# Editing a minibinder against a cupin domain-containing protein

The binder covered a mixed surface on its target, a cupin domain-containing protein: a hydrophobic patch of strands and loops, an exposed stretch of backbone, and a charged segment near the C-terminus.

Target sequence: MFCKSNSKKYKDLLPGIGMKAVVYGEKTLMTEFLLKCGSVLPPHEHIHEQTGYLVSGKILLTFEGETYEVNPGDSWNIPGGVIHSAEALEDSVAIEVFTPRREEYLE

Starting binder sequence: GKKVESMIIYMKLSDDNGNEEFYPLRLVGVSELAYMFFEFEKEQAKKLAKRKKMKLSVEIEFEYEDN

The two are predicted to dock like this:
Amino acid sequence: MFCKSNSKKYKDLLPGIGMKAVVYGEKTLMTEFLLKCGSVLPPHEHIHEQTGYLVSGKILLTFEGETYEVNPGDSWNIPGGVIHSAEALEDSVAIEVFTPRREEYLE
Amino acid sequence: GKKVESMIIYMKLSDDNGNEEFYPLRLVGVSELAYMFFEFEKEQAKKLAKRKKMKLSVEIEFEYEDN
């Protein structure tokens, strides 16, 4: 599957947070998150493991009792079942890959 | 009184042929943002159910802090 950067629209997840299902295969889903400065993704957990990468901006990422200041080029892995949260300190763009695929996020 | 520590949301898709799919989500605390996140996830599950010609059922379990 190939996806041009402007071929899909962001869904409004929360105030200041957009999510786009970019590409997926049988086992993984790649998403792109757009986070406005000051937006918050509240503490939550799901069965899906996620691996992320910050494309631009700056976020605070909290999981496993630690809070990380994430800068462009930084990456993370959050195992399934681990509670996590995020706060955007700047307008930010993040990529997250989920396995298994988050079926409810597919079109 | 006890405070709600988290919500466990059980979203299930089912059809008349006995097929079932589960999309659980756990939210920590009961806040406006947690509620909005639940509503977003429910809307995605509802659209998925429609595409798959399945029905959506939602059950919420509250976990309370132990004193």

All structures and binding outcomes here were computed, not measured.

The binder's helix laid L33, M36, F37 and F40 across target residues K11–P15 and V40–P42, while its E41, Q44, L48 and R51 met the target's R102–E107 segment. In the binder's second strand, R26 and V28 made backbone hydrogen bonds with target E45 and P43.

## Design 1: V28A

Versus the starting design, V28A was predicted to bind about equally well. Alanine kept this strand position's backbone hydrogen bond and packing with target P43 but no longer reached I83, while binder L27 settled against target H44. The backbone pairing probably mattered more than the valine's bulk. The edit was not kept.

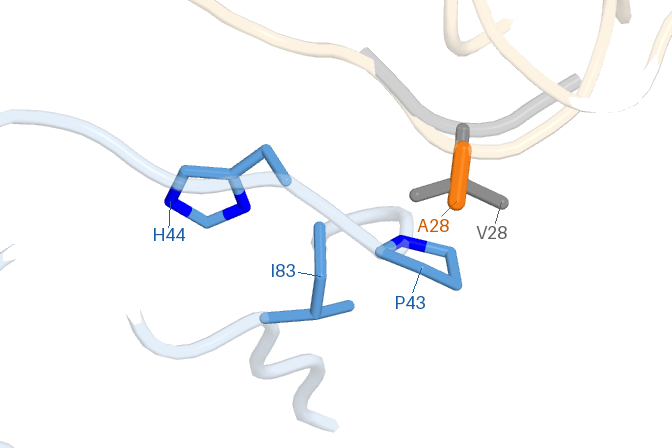
V28A beside target P43, H44 and I83, with the old side chain in gray, the new one in orange and target residues in blue. Dashes in these pictures mark polar contacts in a single prediction; the text follows the consensus of the predictions, so the two can differ.

## Design 2: F40W

F40W was annotated as roughly neutral for predicted affinity. On the binder helix, F40 lay against target K11, D12, L13, M19 and Y105. Tryptophan covered much the same patch and hydrogen-bonded to the D12 backbone, though binder Q44 lost contact with target Y105. The site appeared to accept a larger aromatic ring without rewarding it, and F40 stayed.

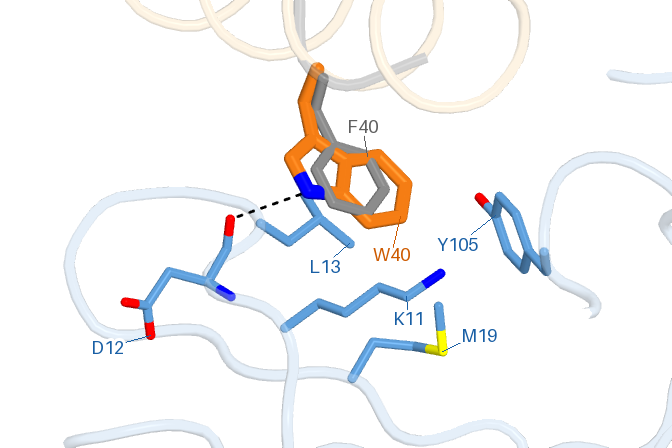
F40W with target K11, D12, L13, M19 and Y105.

## Design 3: L27M+F40A

For the L27M+F40A variant, the modelled interface bound worse. On the strand, methionine made closer contact than leucine had, resting on target P42 and H44. Alanine at 40, however, reached only target L13, which binder F37 no longer contacted. Removing the ring was the likelier cause, although neither edit was isolated. Both were dropped.

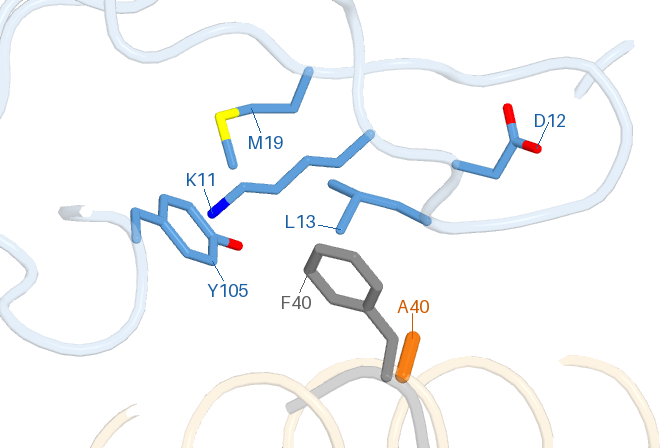
F40A with target K11, D12, L13, M19 and Y105.

## Design 4: F37L+R51W

F37L+R51W was a large loss for predicted binding. In the helix, F37 had rested on target L13, L41, P42 and H44, and R51 had hydrogen-bonded to the backbone of target L106. The variant could not be placed reliably, so its contacts were unknown. A poorly filled hydrophobic patch or a bulky ring beside target E107 could have been responsible. Neither edit was kept.

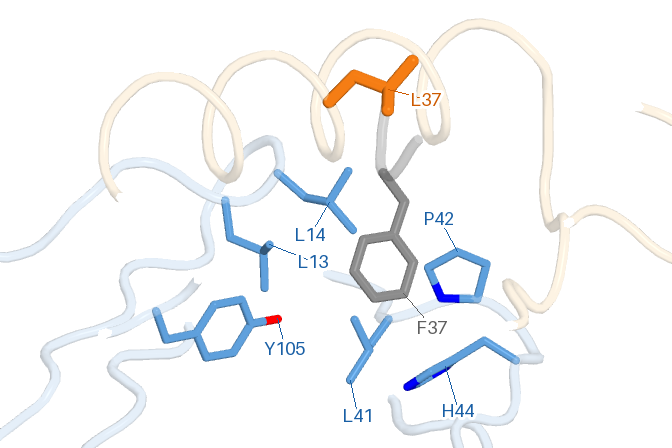
F37L laid onto the earlier design's pose, near target L13, L41, P42 and H44.

## Design 5: L25M+M36F+R51K

Versus the running best, L25M+M36F+R51K was expected to bind about as well. Strand residue 25 left target H44 and only brushed E45. On the helix, phenylalanine at 36 lay on target P15 as methionine had, and lysine at 51 gave up the hydrogen bond to target L106. These positions seemed tolerant, though opposing effects could have cancelled. The running best was unchanged.

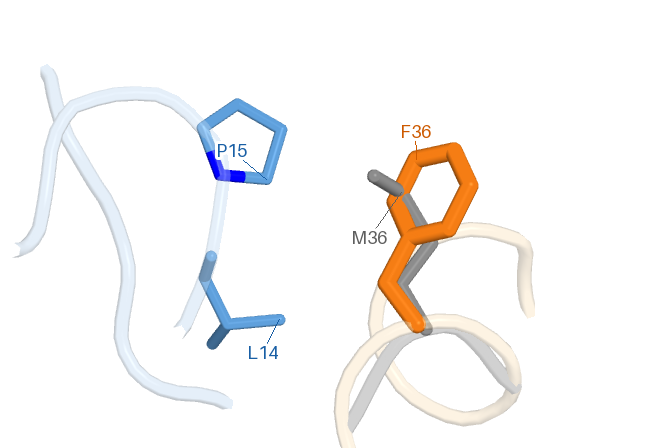
M36F beside target L14 and P15.

## Design 6: F37M

The computed annotation for F37M was approximately affinity-neutral. Methionine held on to target L41, P42 and H44 while losing L13, so a flexible hydrophobic chain could apparently stand in for this helix residue's ring. Loss of aromaticity alone was therefore unlikely to explain design 4. F37 was retained.

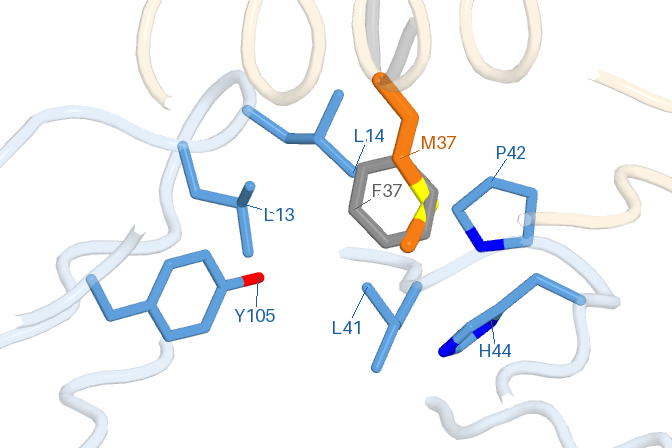
F37M among target L13, L41, P42 and H44.

## Design 7: R51K

For the R51K variant, the interface was predicted to bind much as before. Arginine had hydrogen-bonded to the target's L106 backbone and leaned on E107, whereas lysine merely grazed E107. As in design 5, these contacts seemed dispensable, at least while the positive charge remained. The edit was not adopted.

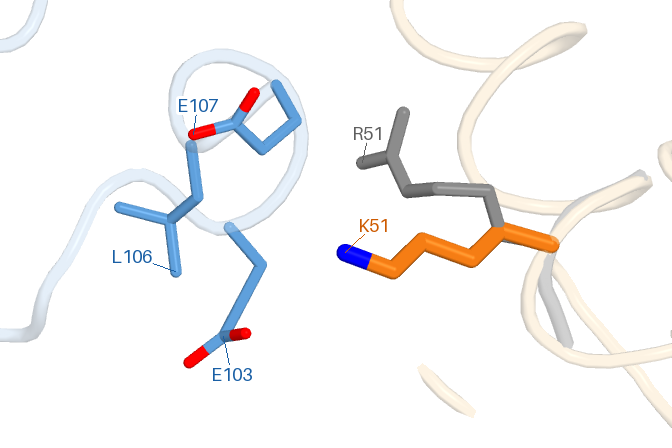
R51K near target E103, L106 and E107.

## Design 8: E41D+Q44I

E41D+Q44I was a severe loss for modelled binding. Binder E41 had formed a salt bridge with target R102 and a hydrogen bond with Y105, and its helix neighbour Q44 had hydrogen-bonded to target K11. No dependable arrangement emerged for the variant. Aspartate may have been too short, and isoleucine's side chain cannot hydrogen-bond, but their effects could not be separated. Both were discarded.

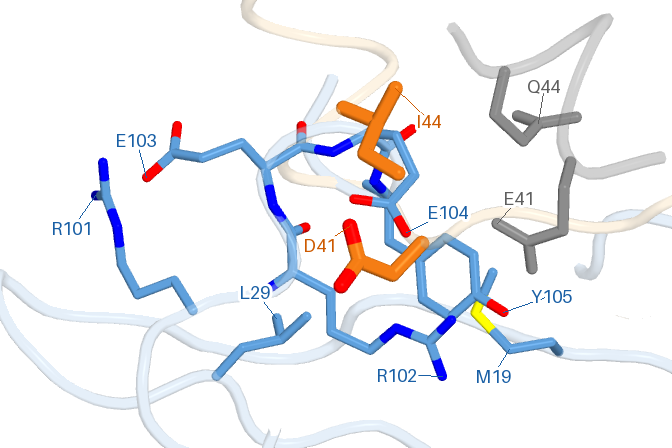
E41D+Q44I laid onto the earlier design's pose, near target M19, R102, E104 and Y105.

## Design 9: L25I+L27I

Versus the running best, L25I+L27I was predicted to bind better. Residue 25 exchanged its packing against target H44 for glancing contact with E45 and R102, and residue 27 still only skimmed target P43 and H44. The contacts did not explain the gain. Isoleucine favors strand geometry, so the pair may have steadied the binder's second strand. Both edits entered the running best.

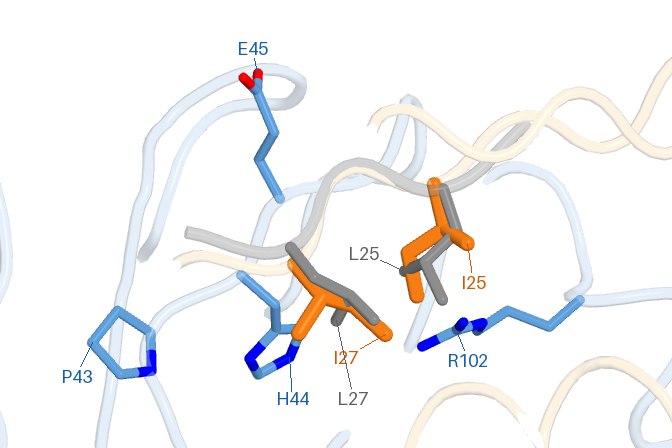
L25I+L27I alongside target P43, H44, E45 and R102.

## Design 10: R26K+F40I

R26K+F40I was annotated as strongly affinity-reducing in the prediction. Lysine kept the strand's backbone hydrogen bond to target E45 but lost the salt bridge. Isoleucine at 40 touched only target L13, and nearby binder residues also lost interactions: F37 its packing with target L13, E41 its packing with Y105, and Q44 its hydrogen bond to K11. This again pointed to the missing ring, though R26K may have contributed. Neither was kept.

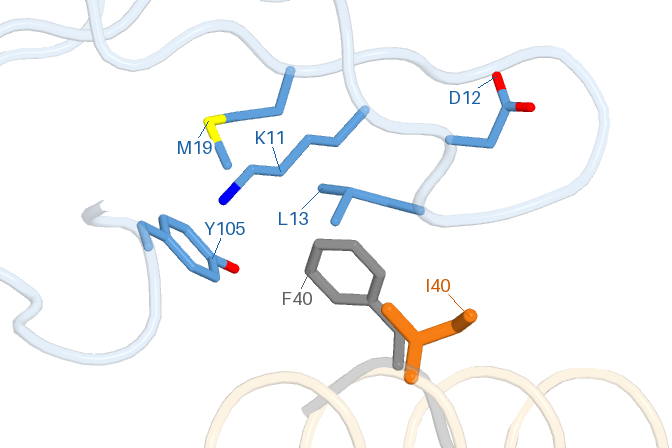
F40I with target K11, D12, L13, M19 and Y105.

## Design 11: M36I+Q44M+R51L

For the M36I+Q44M+R51L variant, the computed interface bound worse. Along the helix, I36 added contact with target L14, M44 lay against target K11, E104 and Y105, and L51 stayed on target E107. The hydrogen bonds to target K11 and L106 were gone, however. Nonpolar side chains probably suited this charged surface poorly, though no single edit could be blamed. All were dropped.

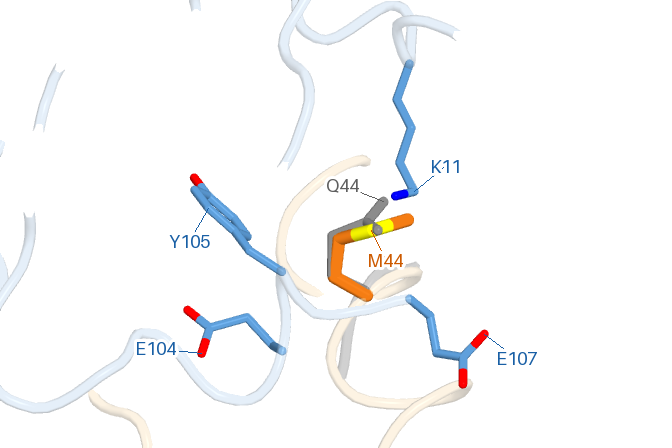
Q44M near target K11, E104, Y105 and E107.

## Design 12: R26Q+E41Y

R26Q+E41Y was a loss for predicted binding. Glutamine preserved the backbone pairing with target E45, and tyrosine hydrogen-bonded to target R102 and Y105, but the salt bridges to E45 and R102 disappeared. Binder F40 also slipped off target K11 and M19. Lost charge pairing or crowding by the tyrosine could have accounted for the result. The running best stood.

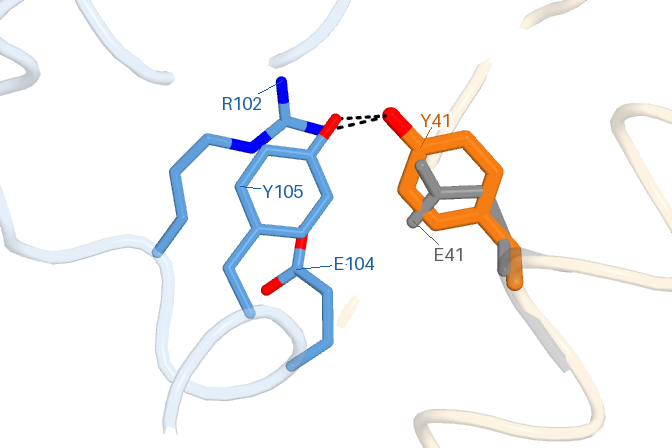
E41Y beside target R102, E104 and Y105.

## Design 13: A34G+F40L+A45E

Versus the running best, A34G+F40L+A45E was expected to bind far worse. Binder A34 and A45 had sat just within reach of target P42 and E104, respectively, and the variant's placement was too uncertain to give new contacts. Each edit was a plausible cause: glycine can loosen a helix, leucine removed the ring at 40, and glutamate put negative charge near target E104. None was carried forward.

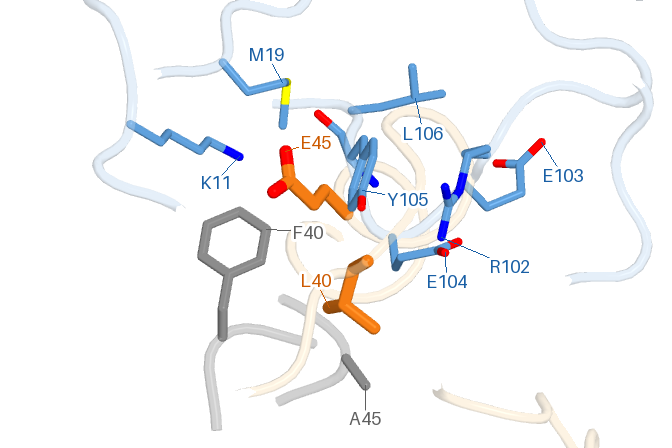
F40L+A45E laid onto the earlier design's pose, near target K11, M19, E104 and Y105.

## Design 14: I27D

The predicted annotation for I27D was strongly affinity-reducing. Isoleucine had only brushed target P43 and H44, and aspartate made similarly faint contact with P43 and I83. Farther away, binder Y23 lost target E103 and binder F40 lost target M19. A charged residue with low strand propensity may have disturbed the strand and shifted the binder's seating. I27 stayed.

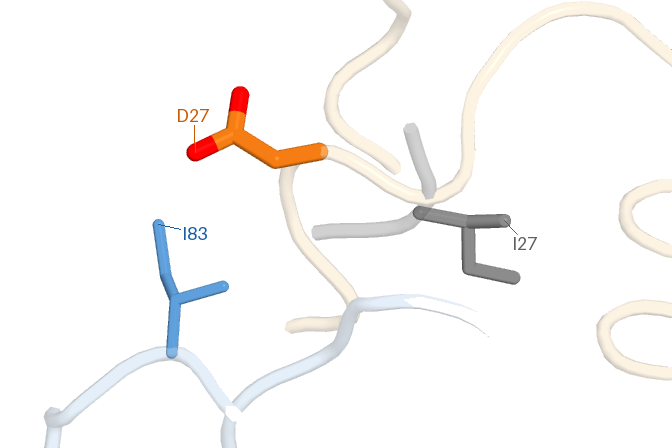
I27D near target I83, with the old binder laid onto the new pose.

## Design 15: A45V

For the A45V variant, the modelled interface bound better. Alanine had scarcely reached target E104 from the helix, whereas valine packed against it. The added methyl groups probably filled a small gap beside the glutamate without introducing charge. A45V joined the running best.

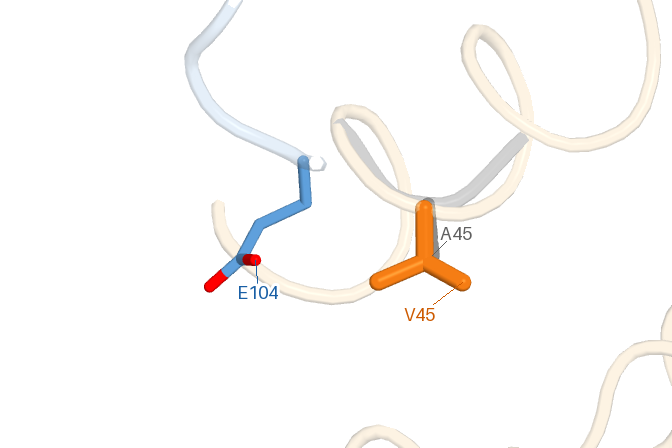
A45V beside target E104.

## Design 16: I8L+Y10R+Y35F

I8L+Y10R+Y35F was a gain for predicted binding. Positions 8 and 10 lay in the binder's first strand and 35 in its helix, and none had lasting contact with the target before or after. The contacts thus offered no explanation, although an effect on the binder's own fold was possible. The edits were carried forward together.

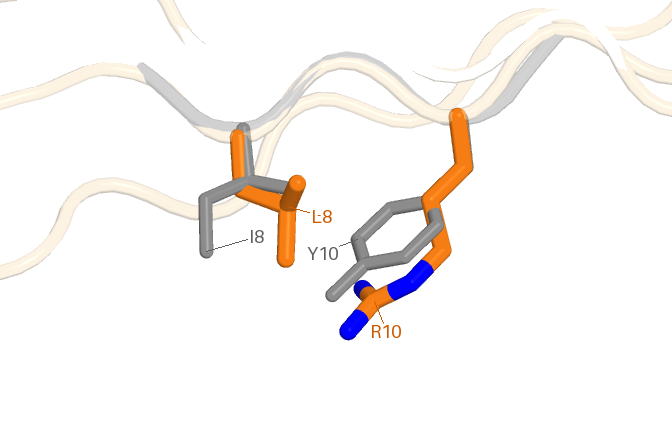
I8L+Y10R, with no target residue close enough to be drawn.

## Design 17: F40I+E41H+L48A

Versus the running best, F40I+E41H+L48A was computed to bind far worse. Isoleucine at 40 again reached only target L13, histidine lost the links to target R102 and Y105, and alanine at 48 withdrew from target E103 and E104. A new salt bridge between binder K52 and target E103 evidently could not offset such widespread losses along the helix. The edits were discarded.

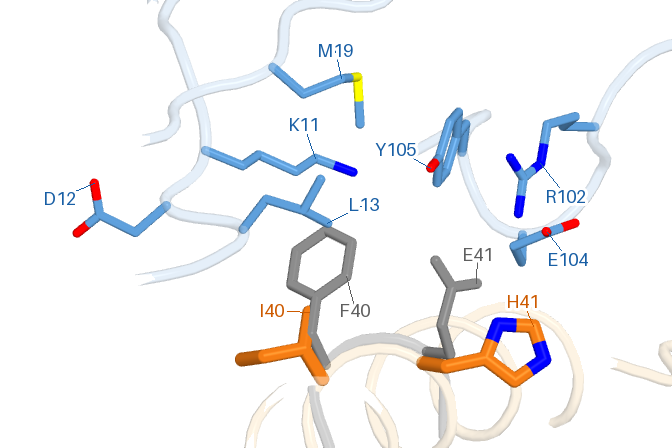
F40I+E41H with target K11, L13, M19, R102, E104 and Y105.

## Design 18: M36Q

M36Q was annotated as about neutral for expected affinity. Glutamine rested on target P15 just as methionine had, and as phenylalanine had in design 5. This helix position seemed to accept quite different chemistries. M36 was retained.

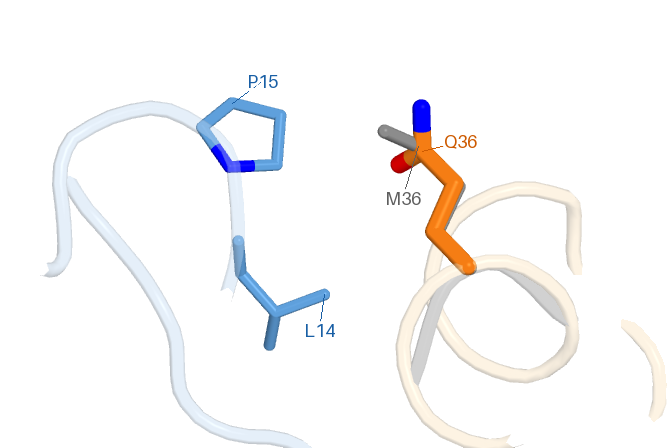
M36Q beside target L14 and P15.

## The overall best design

Design 16 was the overall best. It carried I8L+Y10R+L25I+L27I+Y35F+A45V and was predicted to bind far better than the starting binder, with a confidently modelled interface.

Final binder sequence: GKKVESMLIRMKLSDDNGNEEFYPIRIVGVSELAFMFFEFEKEQVKKLAKRKKMKLSVEIEFEYEDN

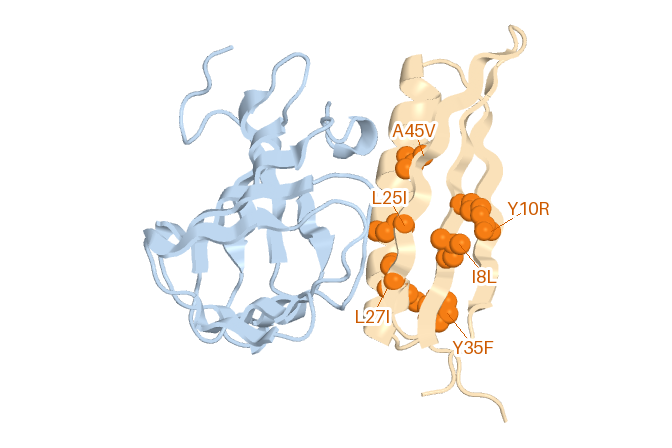
The whole final complex, with the target in pale blue, the binder in pale orange and side chains that differ from the start as orange spheres.

## What this target wants from a binder

The predictions favored a large aromatic side chain at binder position 40, spanning target K11, L13, M19 and Y105, with phenylalanine or methionine at 37 over target L41, P42 and H44. Beside these, they favored polar partners: binder E41 for target R102 and Y105, and binder Q44 for target K11, although both were only changed alongside other edits. Valine at 45 improved on alanine against target E104. Position 36 was permissive, and 51 accepted lysine.

On the binder's second strand, the predictions favored backbone pairing from 26 and 28 to target E45 and P43, arginine at 26 for its salt bridge, and isoleucines together at 25 and 27. The combination of L8, R10 and F35 also helped, despite lying away from the target.

The clearest thing to avoid was aspartate at 27. Predicted binding also fell in every design that put a smaller, nonaromatic residue at 40 or replaced R26, E41 or Q44, and in the one combining F37L with R51W, though all of that evidence came from grouped edits.